The target was a pentapeptide repeat-containing protein from Rhodobacterales.

Target sequence: MLGRCSGCTFEQMDLTGRKLTGIDLTEAQLRDVDFSEAGLNLSLFDQATLENVSFASADLTGASFTGAKLINVTFENAVLKAAVFEDAILIDTDLDAGIYCNTQVPDETMVSTECD

Starting minibinder: NDPDDPSNRETIRVLTPYFDAYEERLKAGEVISKEERKRFLHLMIAYEAASNDQKMIAKIRRLAAQ

No experiment backs the structures or binding outcomes described here; all are computed predictions.

## Mutant 1: R39Q and A49Y

With R39Q and A49Y in helix 2, predicted binding was much weaker than for the starting design. Binder R39 had hydrogen-bonded to the backbone of target L42 and lain against L44, while binder A49 rested on target K81. The mutant could not be placed reliably. Either the shorter reach of glutamine or the bulk of tyrosine could have been responsible.

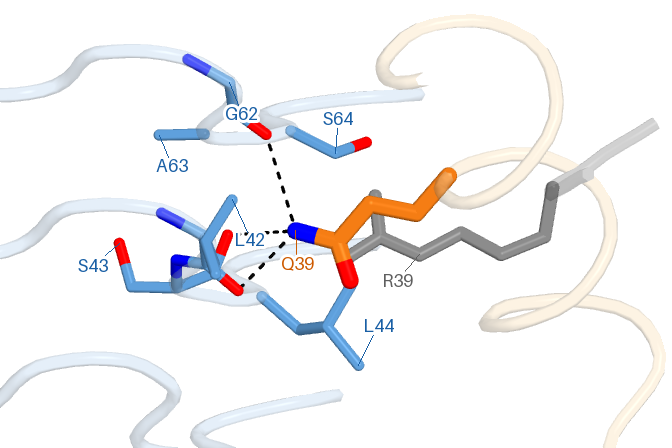
R39Q near target L42, L44 and S64, with the old side chain gray, the new one orange and target residues blue. Each close-up shows one of several predicted models, with close polar atoms joined by dashes; some don't hold up in repeat predictions, and the text doesn't count them.

## Mutant 2: N8W and H42I

N8W in helix 1 and H42I in helix 2 made a far poorer predicted binder. Binder N8 had hydrogen-bonded to target K81. Binder H42 had bonded to the backbone of target G62 and A82 while fitting against G62, S64 and V84. Isoleucine has no side-chain hydrogen bonds to offer, which may explain why no clear binding mode emerged, though the bulky tryptophan could also have interfered.

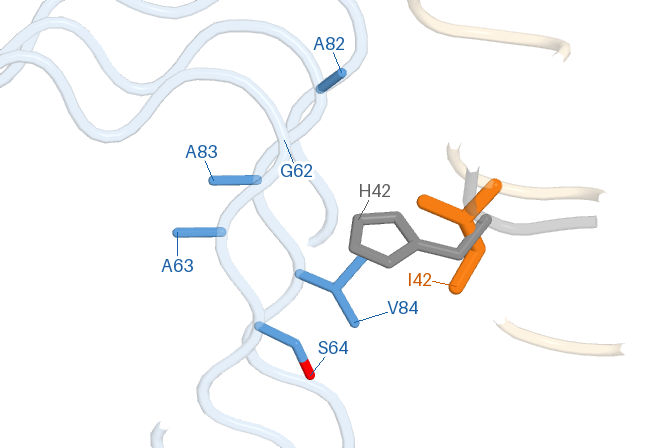
H42I among target G62, S64, A82 and V84.

## Mutant 3: T11Q and L15F

The helix 1 pair T11Q and L15F was predicted to destabilize the complex severely. In the current lead, T11 hydrogen-bonded to target N41 and L15 leaned on target L42. Both replacements were larger and may have crowded this patch, but the mutant's position was too uncertain to tell.

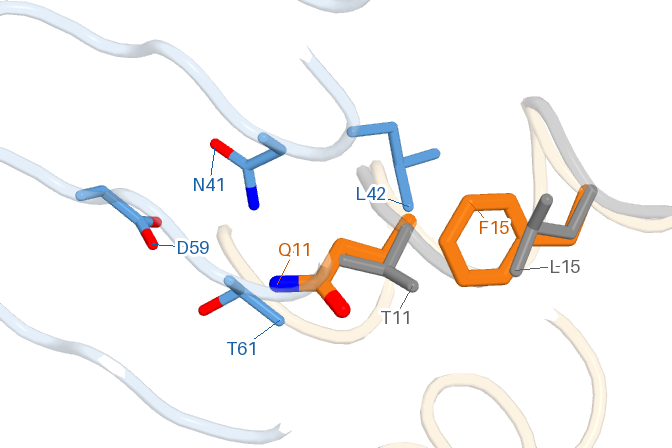
T11Q and L15F overlaid on the earlier design's pose, beside target N41, L42, D59 and T61.

## Mutant 4: A46V

A46V, in helix 2, was enough to make predicted binding much weaker. The binder's alanine had only grazed target L42, G62 and A82, and with valine no dependable arrangement was found. The light contact probably marked a tight space, with room for a methyl group but not a branched side chain.

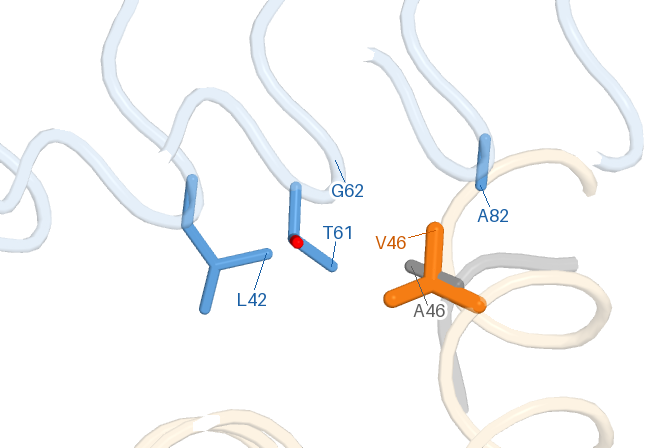
A46V facing target L42, T61, G62 and A82.

## Mutant 5: M44A

M44A in helix 2 gave a poorer predicted binder. Binder M44 had no persistent contact with the target and the mutant's placement was uncertain, so the contacts did not explain the result.

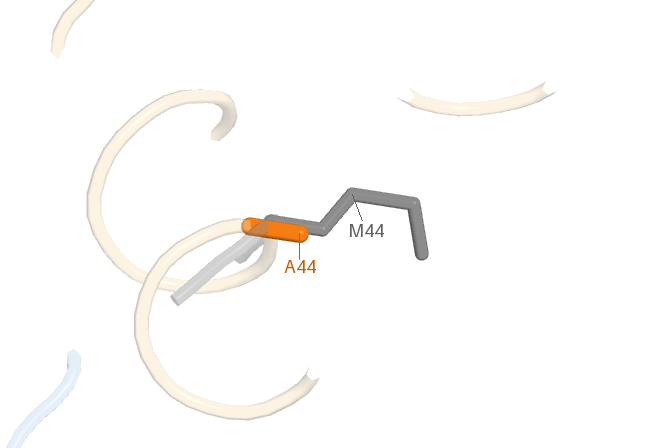
M44A, with no target residue near enough to be drawn.

## Mutant 6: L15I

After L15I in helix 1, predicted binding was weaker. Binder L15 had made a hydrophobic contact with target L42, whereas the mutant had no well-defined interface. Isoleucine matches leucine in size but branches nearer the backbone, so shape or helix preference seemed to matter.

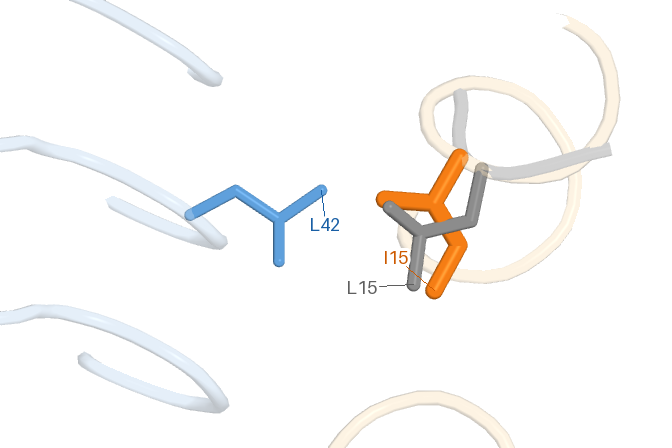
L15I next to target L42.

## Mutant 7: E10R

The helix 1 charge reversal E10R was predicted to destabilize the complex greatly. Binder E10 had formed a salt bridge with target K19 and had both touched and hydrogen-bonded to target T21. Arginine would set a positive charge beside that lysine, a plausible reason why the mutant found no settled position.

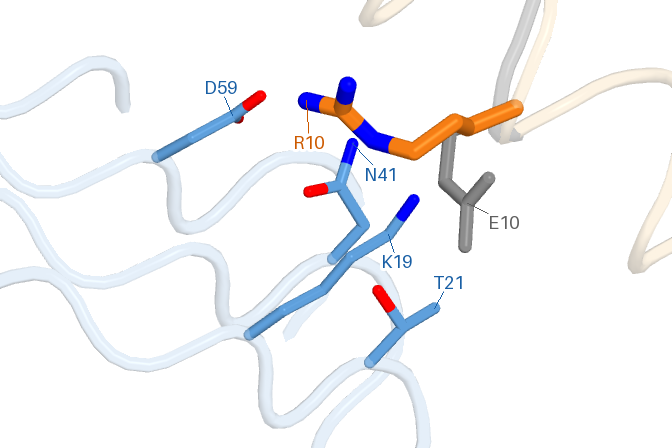
E10R superimposed on the earlier design's pose, near target K19, T21, N41 and D59.

## Mutant 8: S7N and E10W

Combining S7N and E10W in helix 1 produced a much poorer predicted binder. Binder S7 had hydrogen-bonded to target N41, D59 and T61, and its backbone also bonded to N41. The new contacts could not be trusted. Asparagine may have been too long for that network, and tryptophan could not reproduce the salt bridge to target K19.

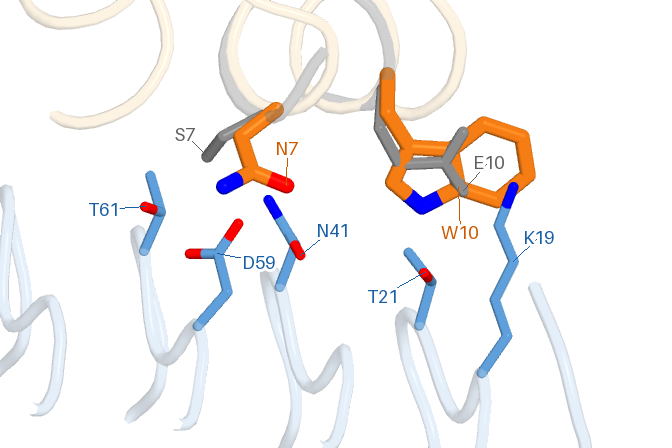
S7N and E10W laid over the earlier design's pose, with target K19, T21, N41, D59 and T61.

## Mutant 9: S7A

S7A alone weakened predicted binding. It removed the helix 1 hydroxyl that had bonded to target N41, D59 and T61, and the binding mode became uncertain. Since alanine adds no bulk, the lost hydrogen bonds were the likeliest cause.

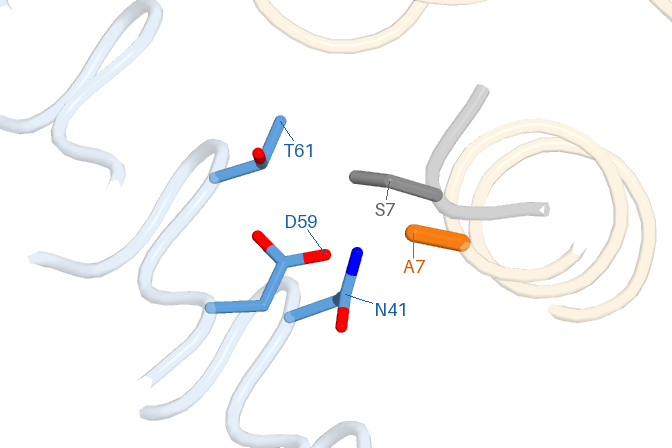
S7A beside target N41, D59 and T61.

## Mutant 10: V14T and L15Y

V14T with L15Y, both in helix 1, left predicted binding far weaker, and the starting design remained the current lead. Binder V14 had sat against target M1 and L42, sharing the latter with binder L15. No convincing complex was obtained. Both edits brought hydroxyls to a hydrophobic patch, where burying them would probably be costly.

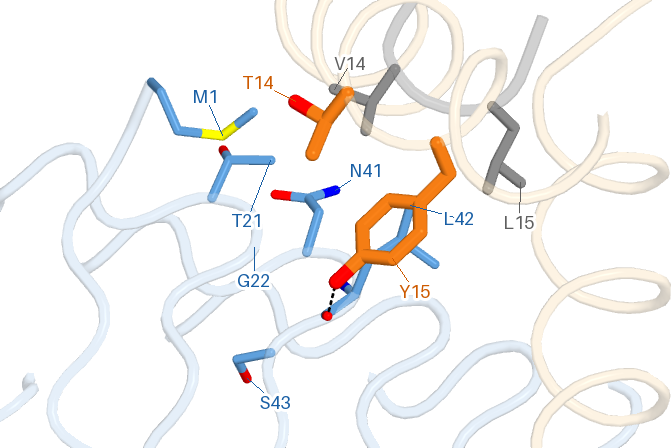
V14T and L15Y near target M1, T21, N41 and L42.

## Mutant 11: L43Y and A49T

With L43Y and A49T in helix 2, predicted binding was much stronger, and both edits were carried into a new lead. Binder L43 had only brushed target L42, whereas Y43 packed against it. Binder A49 had rested on target K81, whereas T49 hydrogen-bonded to target N102. Fuller hydrophobic contact, the new polar bond or both could account for the gain.

Elsewhere, binder I45 came against target N102. Binder N8 and R39 lost their hydrogen bonds to target K81 and L42, respectively, and binder H42 stopped packing against target G62.

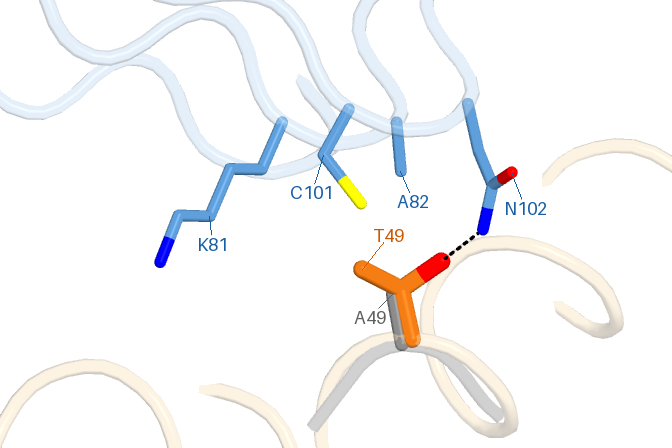
A49T near target K81, A82, C101 and N102.

## Mutant 12: H42K

H42K in helix 2 made a far poorer predicted binder than the current lead. Lysine kept the contact with target V84 but lost that with S64, along with the backbone hydrogen bonds to G62 and A82. Binder K38 also lost its salt bridge to target E86, although binder N8 regained its bond to target K81. The compact, hydrogen-bonding histidine ring apparently suited this site better than a flexible charged chain.

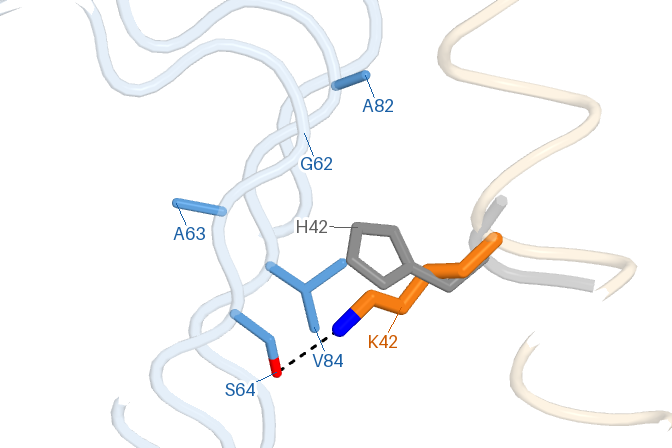
H42K against target G62, S64, A82 and V84.

## Mutant 13: T49Q

T49Q, in helix 2, was predicted to destabilize the complex substantially. Binder T49 had hydrogen-bonded to target N102; the mutant could not be docked with any certainty. Glutamine can also form hydrogen bonds, so its length was the more likely problem, consistent with the earlier mutant containing A49Y.

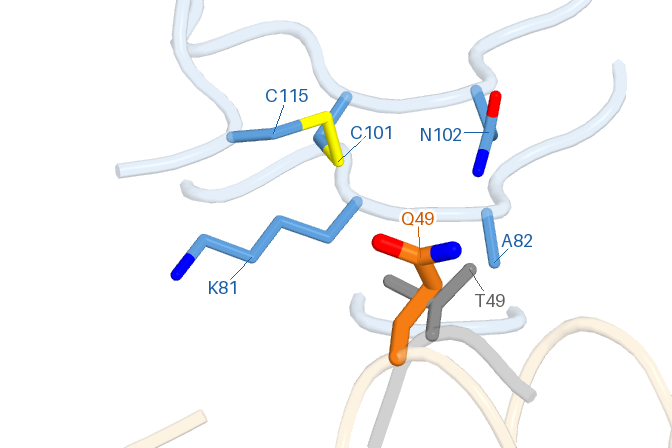
T49Q beside target K81, C101, N102 and C115.

## Mutant 14: A46L

Predicted binding fell steeply with A46L in helix 2. The alanine's light touch on target L42, G62 and A82 gave way to an ill-defined interface. Like valine, leucine probably held the helix too far from the target.

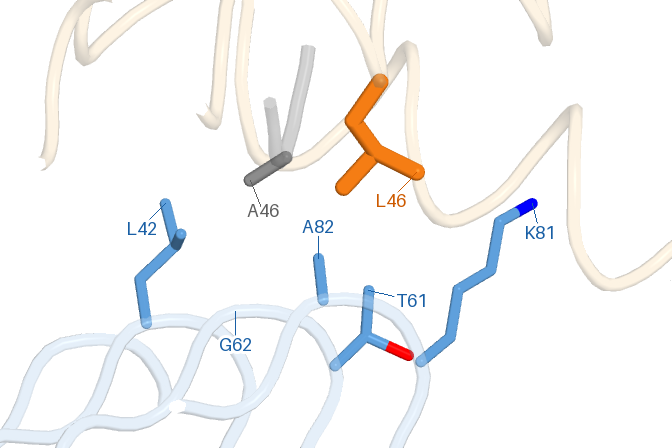
A46L opposite target L42, G62, K81 and A82.

## Mutant 15: A50T

A50T, in helix 2, was predicted to stabilize the complex and joined L43Y and A49T in the current lead. Binder A50 had made no lasting contact, and T50 only skimmed target T61. However, target K81 gained a salt bridge from binder loop residue D5 and a hydrogen bond from binder N8, while binder I45 left target N102. The benefit may therefore have come indirectly, through a shift in how the binder sat.

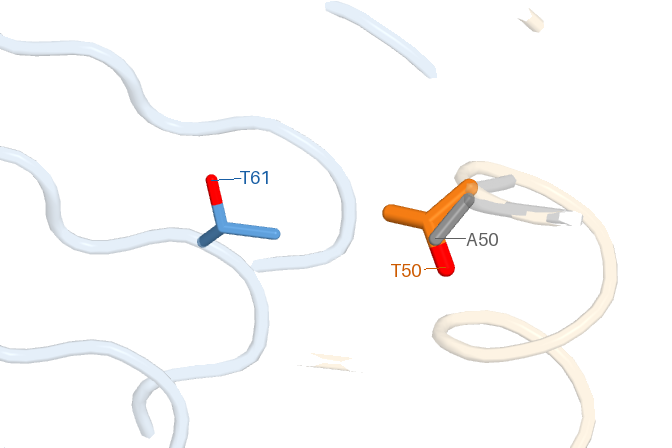
A50T next to target T61.

## Mutant 16: Y43E and A46S

Y43E and A46S, both in helix 2, gave much weaker predicted binding. Where binder Y43 had packed against target L42, E43 scarcely reached it. Binder S46 kept alanine's faint contacts with target L42, G62 and A82. Trading an aromatic ring for a charge beside leucine was a plausible cause, but a cost from serine could not be excluded.

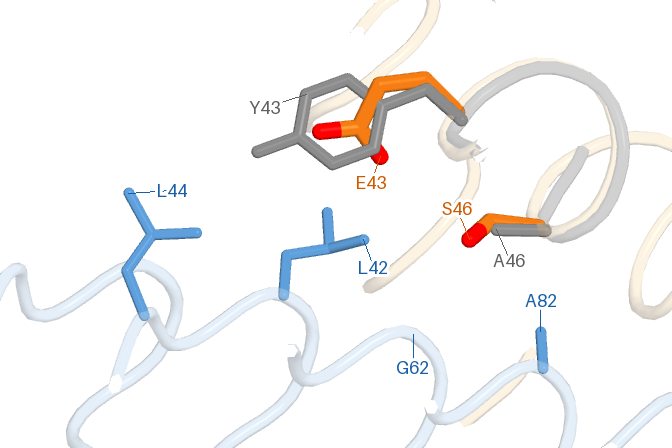
Y43E and A46S near target L42, L44, G62 and A82.

## Mutant 17: E10I and R39E

E10I in helix 1 and R39E in helix 2 yielded a far poorer predicted binder. In the current lead, E10 paired with target K19, and R39 lay along target L44 and formed a salt bridge with D46. The mutant had no reliable placement, perhaps because isoleucine erased the first attraction and glutamate turned the second into repulsion.

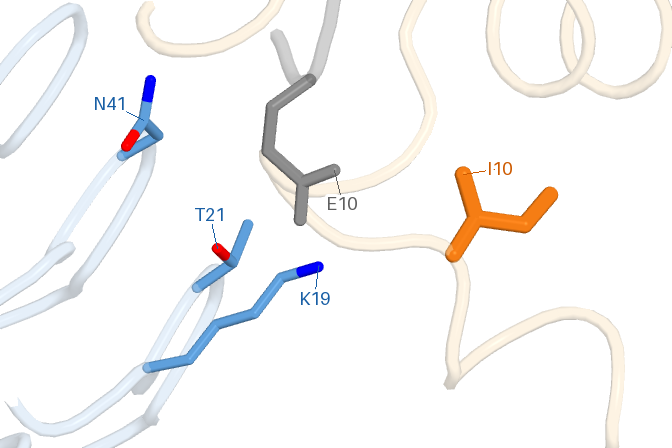
E10I overlaid on the earlier design's pose, beside target K19, T21 and N41.

## Mutant 18: E10Y and K38H

E10Y in helix 1 with K38H in helix 2 was predicted to destabilize the complex sharply. Binder Y10 only glanced off target K19 and N41, without glutamate's salt bridge to K19 or hydrogen bond to T21. Binder H38 still reached target E86, but through a hydrogen bond instead of a salt bridge. Mostly neutral rings seemed poor substitutes for these charges, though the two effects were not separated.

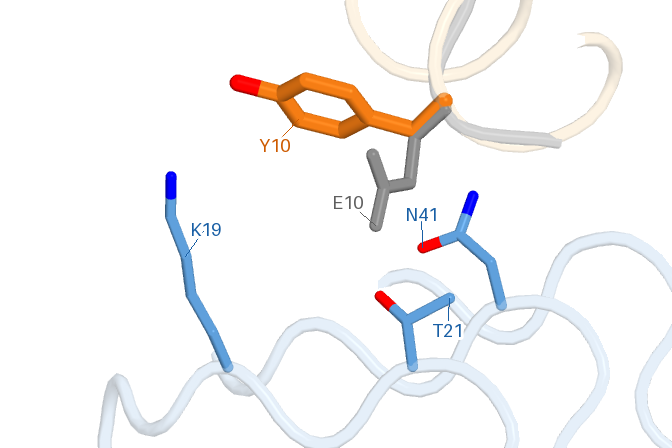
E10Y near target K19, T21 and N41.

## What the predictions favored

The best design was mutant 15, carrying L43Y, A49T and A50T. Its predicted binding was much stronger than the starting design's, and its interface was modelled with confidence.

Final sequence: NDPDDPSNRETIRVLTPYFDAYEERLKAGEVISKEERKRFLHYMIAYETTSNDQKMIAKIRRLAAQ

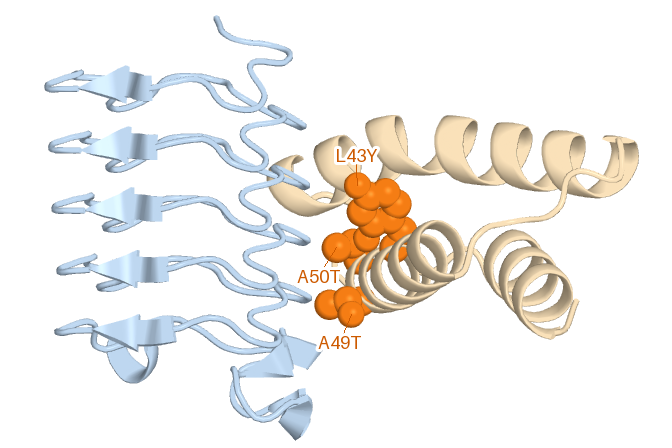
The whole final complex, with the target pale blue, the binder pale orange and the side chains changed by L43Y, A49T and A50T as orange spheres.

On binder helix 1, the predictions favored a small hydroxyl side chain at position 7 for target N41, D59 and T61, and an acid at 10 for target K19 and T21. Binder N8 and T11 added hydrogen bonds to target K81 and N41. Target L42 was best served by hydrophobic cover from binder V14, L15 and, on helix 2, Y43.

Helix 2 also did best with histidine at 42 for the backbone of target G62 and A82, alanine at 46, a short hydrogen-bonding threonine at 49 for target N102, and threonine at 50. Basic residues at binder 38 and 39 complemented target E86 and D46, although these positions, like 8, 11, 14 and 43, were only edited in pairs.

The predictions argued against larger side chains at binder 46 or 49, removing the hydrogen bonds at 7 or 42, neutralizing or reversing the paired charges, and replacing L15 or M44.